Nanobody substitutions against a ferredoxin-type domain

A cysteine set between a leucine and an arginine marks the loop at the centre of this site on the target, a 4Fe-4S ferredoxin-type domain-containing protein. The binder is a nanobody, numbered sequentially along its chain. All structures and binding changes are computed predictions for each mutant, not measurements.

Target sequence: MRVDGTFIGVQVDDAAAQDGAIAAKLTEVCPVDIFADAGGTVQVVEGNVDECVLCRLCMDATPAGTVTILKLYDDEATLA

Starting nanobody: QVQLQESGGGLVQAGGSLRLSCAASGQTSSINAMGWFRQAPGKEREFVALIMMRRGTTYYADSVQGRFTISRDNAETTVYLQMNSLKPEDTAVYYCAAFLEHGYYYYYDENYWGQGTQVTVSS

Folding the sequences together gives this model.
Amino acid sequence: MRVDGTFIGVQVDDAAAQDGAIAAKLTEVCPVDIFADAGGTVQVVEGNVDECVLCRLCMDATPAGTVTILKLYDDEATLA
Amino acid sequence: QVQLQESGGGLVQAGGSLRLSCAASGQTSSINAMGWFRQAPGKEREFVALIMMRRGTTYYADSVQGRFTISRDNAETTVYLQMNSLKPEDTAVYYCAAFLEHGYYYYYDENYWGQGTQVTVSS
Repeated sequence: MRVDGTFIGVQVDDAAAQDGAIAAKLTEVCPVDIFADAGGTVQVVEGNVDECVLCRLCMDATPAGTVTILKLYDDEATLA
Repeated sequence: QVQLQESGGGLVQAGGSLRLSCAASGQTSSINAMGWFRQAPGKEREFVALIMMRRGTTYYADSVQGRFTISRDNAETTVYLQMNSLKPEDTAVYYCAAFLEHGYYYYYDENYWGQGTQVTVSS
């Protein structure tokens, strides 16, 4: 799944988005509440996407490839 | 381009209080947000508190809500973390972080981190 704001794109692997442990973890770690747990699945809260501060907590707390953060202002470069 | 200096850490008994400070210097006008993160030995770094520098909006981790307060001094680009009702599980190295406005940092890092200050809460 992918949800874009004006400045930031948030991508979550489709299979991982159905994992209740991933949904709980992402909801816990994001400082600005980009993620929510929708009945055991990942919801990306579109209104909060541009509040991302690029802290990497969501990427670091989940398996590689689970979350990708895109800098839309920088030709969709991914946050390393 | 941005340097961060934390202070105020130390040893305190459970139930006590500490106040952390973080002074930013350098190209501080591009800072969108500042905040506090912490890391205990063998654990992942976790979010503690964040303040949006222009709007003043604050965010807190659930584990510190109601006990910790982040504030700012706009004139000095300094943020503070008032930590009340401290518990042994609050023991960690506390890091100050500064996050730049989107798009400003095309040729610079997106965020900056201090060296950390140790907070130890004894039971």

(1) F99A/G103M alters two CDR3 residues: Phe99, which rests on target Val53 and Cys55, and Gly103, which grazes target Tyr73. If both substitutions are made, binding is likely to be far poorer. No reliable pose emerges. Losing the ring may empty a hydrophobic contact, but the two effects cannot be separated.

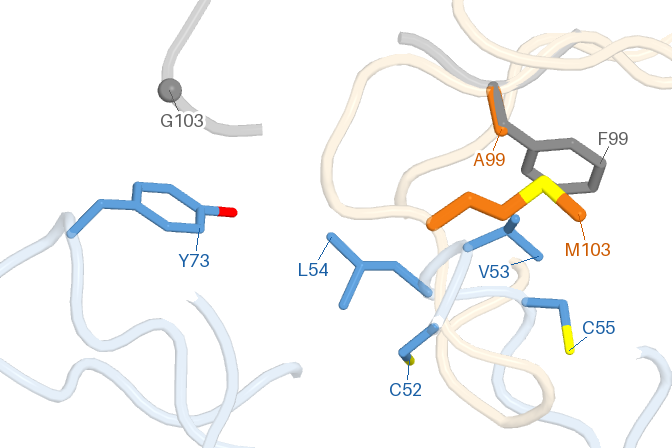
F99A/G103M on the parent pose beside target Val53, Cys55 and Tyr73, with old side chains gray, new ones orange and target residues blue. The close-ups each come from a single predicted structure, whose polar contacts are dashed; the text follows the consensus of the predictions, so the two can differ.

(2) E101Y replaces a CDR3 glutamate with no stable target contact. Put simply, it is predicted to make the nanobody stick more tightly, and it is carried forward. Tyr101 makes no stable contact either. However, binder Tyr104 now meets target Phe7 and Tyr73, and binder Asp109 pairs with target Lys71, while binder Phe37 and His102 lose some contacts. The benefit may come indirectly, from a rearranged loop.

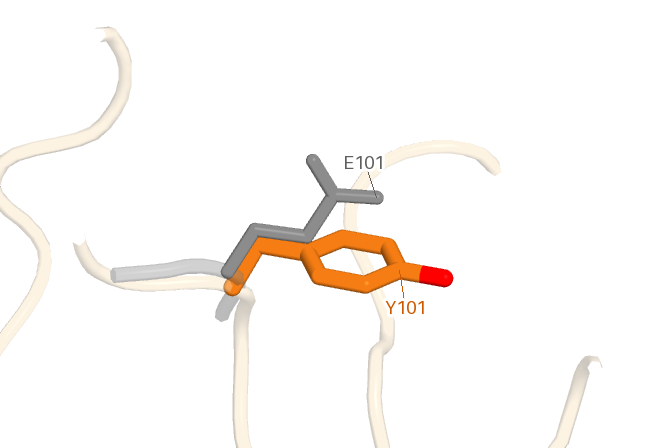
E101Y, with no target residue near enough to draw.

(3) D109E lengthens the CDR3 aspartate paired with target Lys71. This mutant is expected to underperform the parent sequence. The salt bridge disappears and binder Tyr104 leaves target Phe7 and Tyr73, although binder His102 gains target Phe7 and binder Glu110 gains target Leu54. The longer acid seems to fit this loop arrangement poorly.

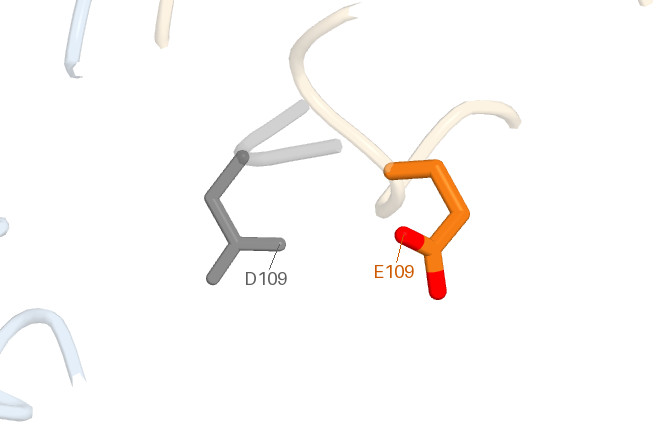
D109E, with the parent laid onto the new pose and no target residue within drawing range.

(4) F99W/D109Y enlarges the ring on target Val53 and Cys55 and removes the acid facing target Lys71. With these substitutions, binding is likely to be much weaker. The complex cannot be placed with confidence; crowding, the lost charge pair or both could be responsible.

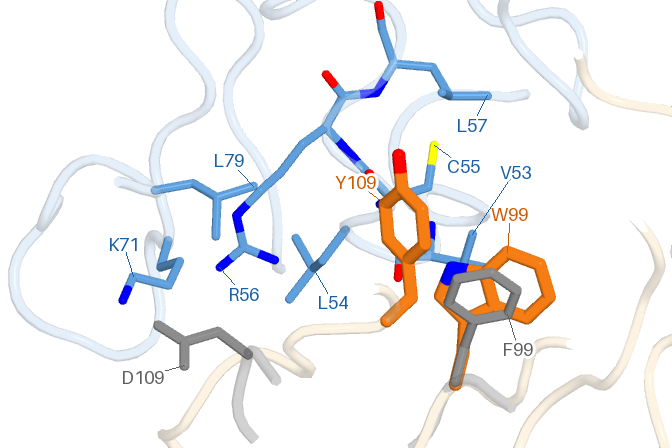
F99W/D109Y on the parent pose, near target Val53, Cys55 and Lys71.

(5) F99T exchanges the same ring, on target Val53 and Cys55, for a small polar side chain. The nanobody is predicted to hold far less tightly, and has no dependable pose. This substitution isolates position 99, and suggests that threonine cannot cover the nonpolar patch as phenylalanine does.

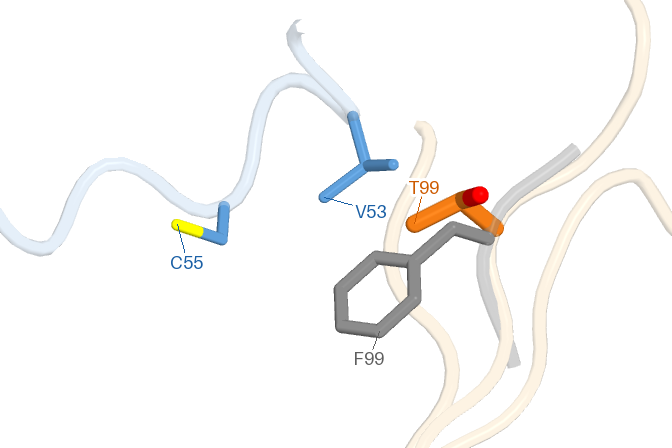
F99T on the parent pose, with target Val53 and Cys55.

(6) N32R/H102D changes CDR1 Asn32, which brushes target Val53, and CDR3 His102, which contacts target Ile8, Leu54 and Tyr73 and hydrogen-bonds to the Cys52 backbone. The mutant is predicted to outbind the parent sequence by a wide margin, and replaces it. Arg32 hydrogen-bonds to the target backbone at Asp50, Glu51 and Cys52, while Asp102 has no lasting contact. Binder Tyr106 and Tyr107 take over from Tyr104 on target Tyr73 and Phe7 respectively, with Tyr107 also reaching Ile8. Arginine's several donors plausibly suit this acidic stretch, though neither substitution can be credited alone.

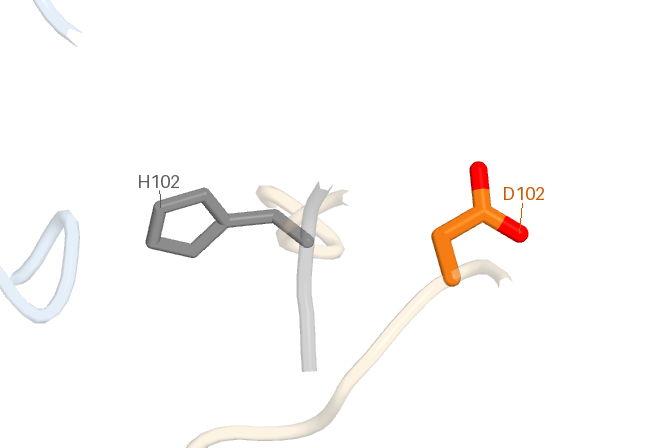
H102D, with the parent laid onto the new pose and no target residue close enough to show.

(7) F99Y adds a hydroxyl to the ring lying on target Val53 and Cys55. If it is made, binding is likely to be far poorer. No credible pose remains. Aromatic character is apparently insufficient, perhaps because the patch offers the hydroxyl neither room nor a partner.

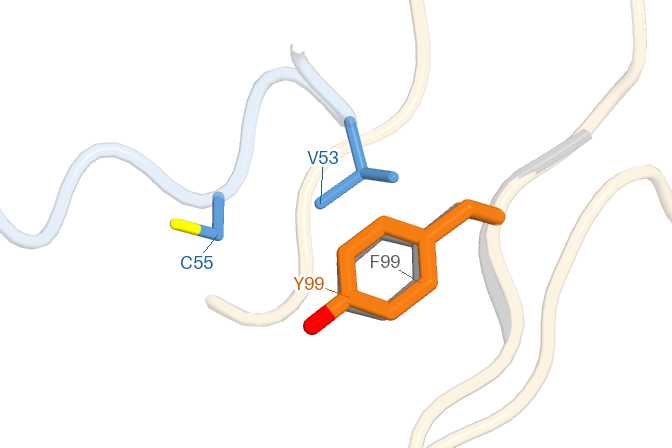
F99Y on the parent pose, against target Val53 and Cys55.

(8) L50W enlarges a CDR2 leucine in light contact with target Pro31, Val32 and Val53. Put simply, it makes the modelled nanobody stick much less tightly. Its placement becomes uncertain, suggesting that this light contact does not imply space for an indole.

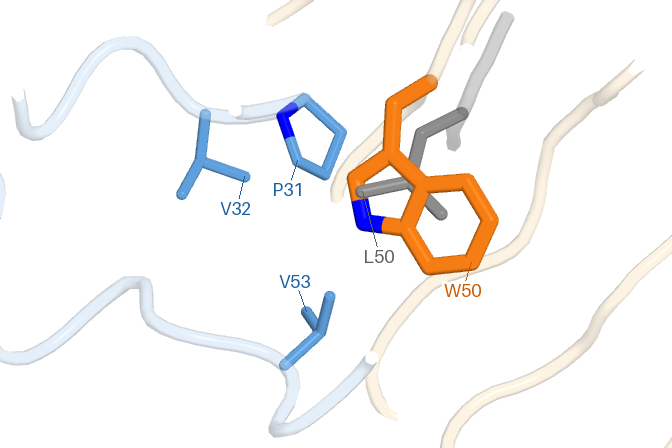
L50W beside target Pro31, Val32 and Val53.

(9) Y105G removes a CDR3 ring that lies against target Phe7. The mutant is expected to outbind the parent sequence, and is retained. Gly105 has no persistent contact, so the contacts do not explain the gain; glycine may let the loop bend more comfortably.

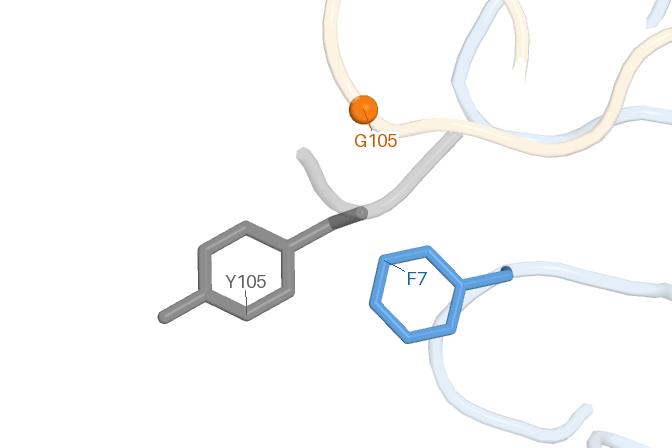
Y105G next to target Phe7.

(10) L50Y puts a different ring in place of the leucine skimming target Pro31, Val32 and Val53. Binding is likely to be much poorer, and again no pose is trustworthy. Together with tryptophan, this points to a space too confined for large aromatics.

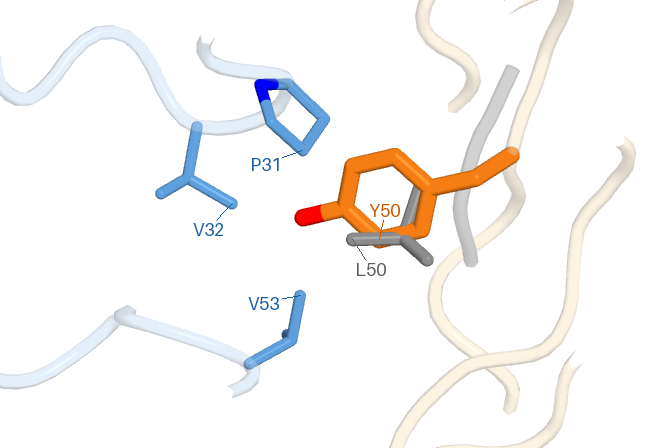
L50Y with target Pro31, Val32 and Val53.

(11) D109E returns in the current parent sequence, where Asp109 pairs with target Lys71, touches Leu79 and hydrogen-bonds through its backbone to Arg56. The nanobody is predicted to stick about as well as before, and the parent sequence stands. Glu109 keeps both polar contacts but loses Leu79, while binder Tyr107 gains packing against target Asp50. Tolerance of the longer acid seems to depend on the surrounding loop.

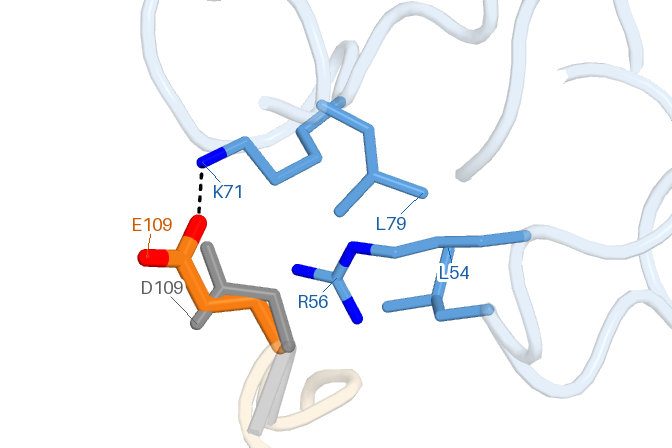
D109E among target Leu54, Arg56, Lys71 and Leu79.

(12) Y104G/N111Q changes CDR3 Tyr104, now without a stable contact, and Asn111, which hydrogen-bonds to the target Leu54 backbone. The mutant falls behind the parent sequence in predicted binding. Gln111 preserves the bond and Gly104 stays out of steady contact. Binder Tyr107 trades packing on target Tyr73 for Leu54, and binder Asp109 gains packing against target Lys71. Either substitution could have shifted the loop.

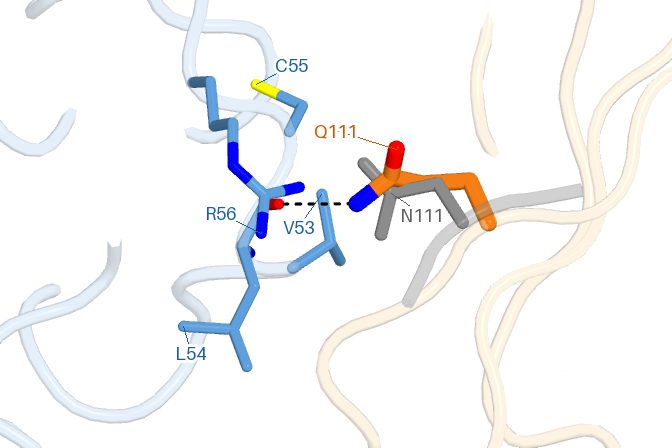
N111Q near target Val53, Leu54, Cys55 and Arg56.

(13) F99L/Y107F replaces the ring on target Val53 and Cys55 and removes the hydroxyl of CDR3 Tyr107. That tyrosine contacts target Phe7, Ile8 and Tyr73, hydrogen-bonds to the Asp50 backbone and bonds through its own backbone to Tyr73. With both changes, binding is likely to be far weaker. The nanobody adopts a different pose, with Leu99 on target Glu51 and Val53, and Phe107 on Val53. Two anchors may have been weakened at once, but their shares are unknown.

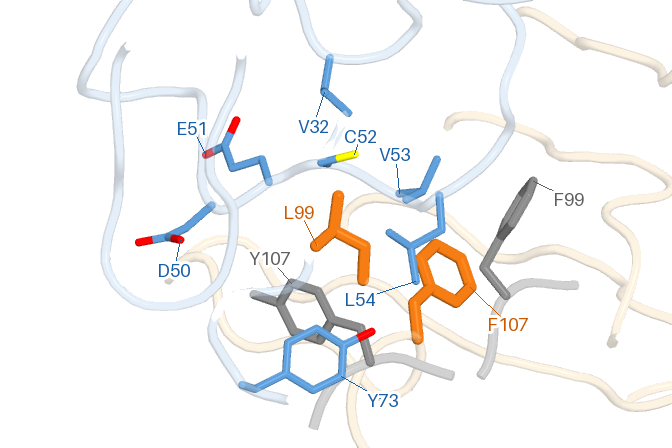
F99L/Y107F with target residues including Glu51, Val53 and Tyr73.

(14) R32K replaces the CDR1 arginine bonded to the backbone of target Asp50, Glu51 and Cys52. Put simply, the nanobody is predicted to stick far less tightly. No convincing pose is found. Since lysine keeps the charge, the reach and multiple donors of the guanidinium group probably matter.

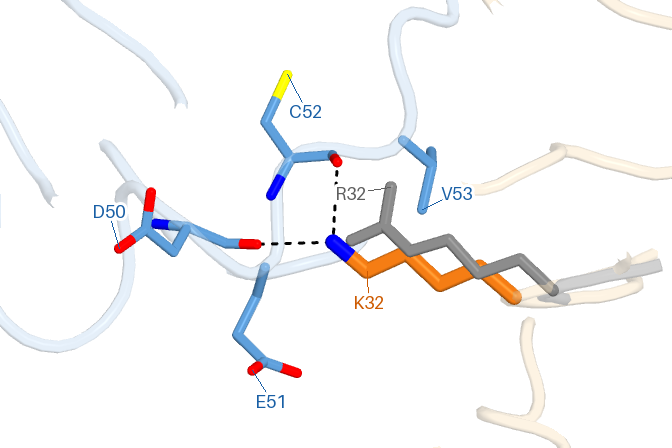
R32K beside target Asp50, Glu51, Cys52 and Val53.

(15) R55K/Y107Q alters CDR2 Arg55, which forms a salt bridge with target Glu51, and the tyrosine spanning target Phe7, Ile8, Tyr73 and Asp50. The mutant is expected to underperform the parent sequence severely, and has no well-defined pose. Glutamine lacks the ring's broad surface, but altered charge pairing could also contribute.

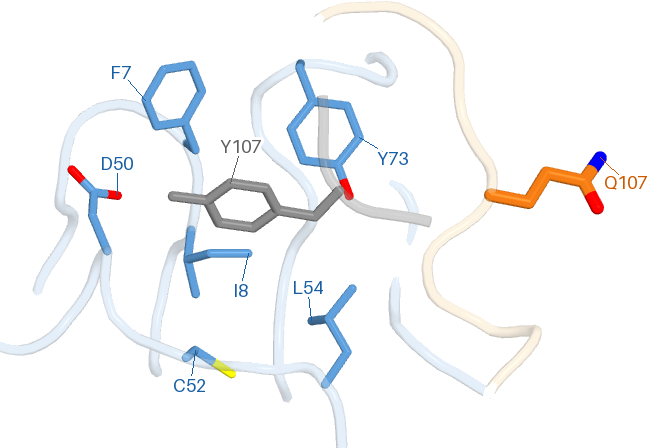
Y107Q on the parent pose, near target Phe7, Ile8, Asp50 and Tyr73.

(16) Y107L changes only that tyrosine, with its contacts to target Phe7, Ile8, Tyr73 and Asp50. If it is made, binding is likely to be poorer. Leu107 retains Ile8 and Tyr73, including the backbone bond, but loses Phe7 and the Asp50 hydrogen bond. A hydrophobic side chain appears to do only part of tyrosine's job.

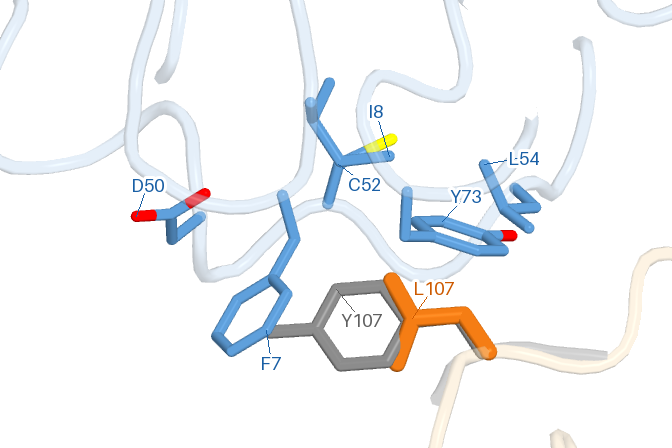
Y107L among target Phe7, Ile8, Asp50 and Tyr73.

The best design overall is mutant 9, which carries N32R/E101Y/H102D/Y105G. Its interface is confidently modelled, and it is predicted to bind far better than the starting nanobody.

Final nanobody: QVQLQESGGGLVQAGGSLRLSCAASGQTSSIRAMGWFRQAPGKEREFVALIMMRRGTTYYADSVQGRFTISRDNAETTVYLQMNSLKPEDTAVYYCAAFLYDGYGYYYDENYWGQGTQVTVSS

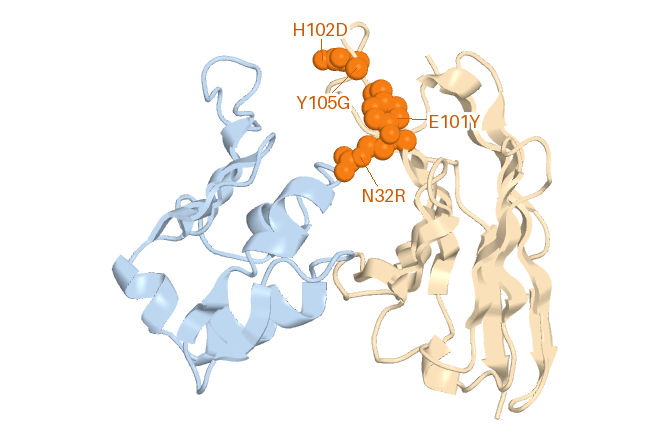
The final complex, with the target pale blue, the nanobody pale orange and substituted side chains as orange spheres.

Against this target, the predictions favor three anchors on the binder: phenylalanine at 99 over target Val53 and Cys55, arginine at 32 along the target Asp50 to Cys52 backbone, and tyrosine at 107, covering target Phe7, Ile8 and Tyr73 while bonding to Asp50. In support, an acid at binder position 109, preferably aspartate, meets target Lys71. Binder Arg55 pairs with target Glu51 and binder Asn111 bonds to the target Leu54 backbone, although neither is tested alone. Tyrosine at binder position 101 and glycine at 105 are favored without steady contact, perhaps because they shape CDR3. The predictions argue against large aromatics at binder position 50 and against even conservative replacement of the anchors, such as tyrosine for Phe99 or lysine for Arg32.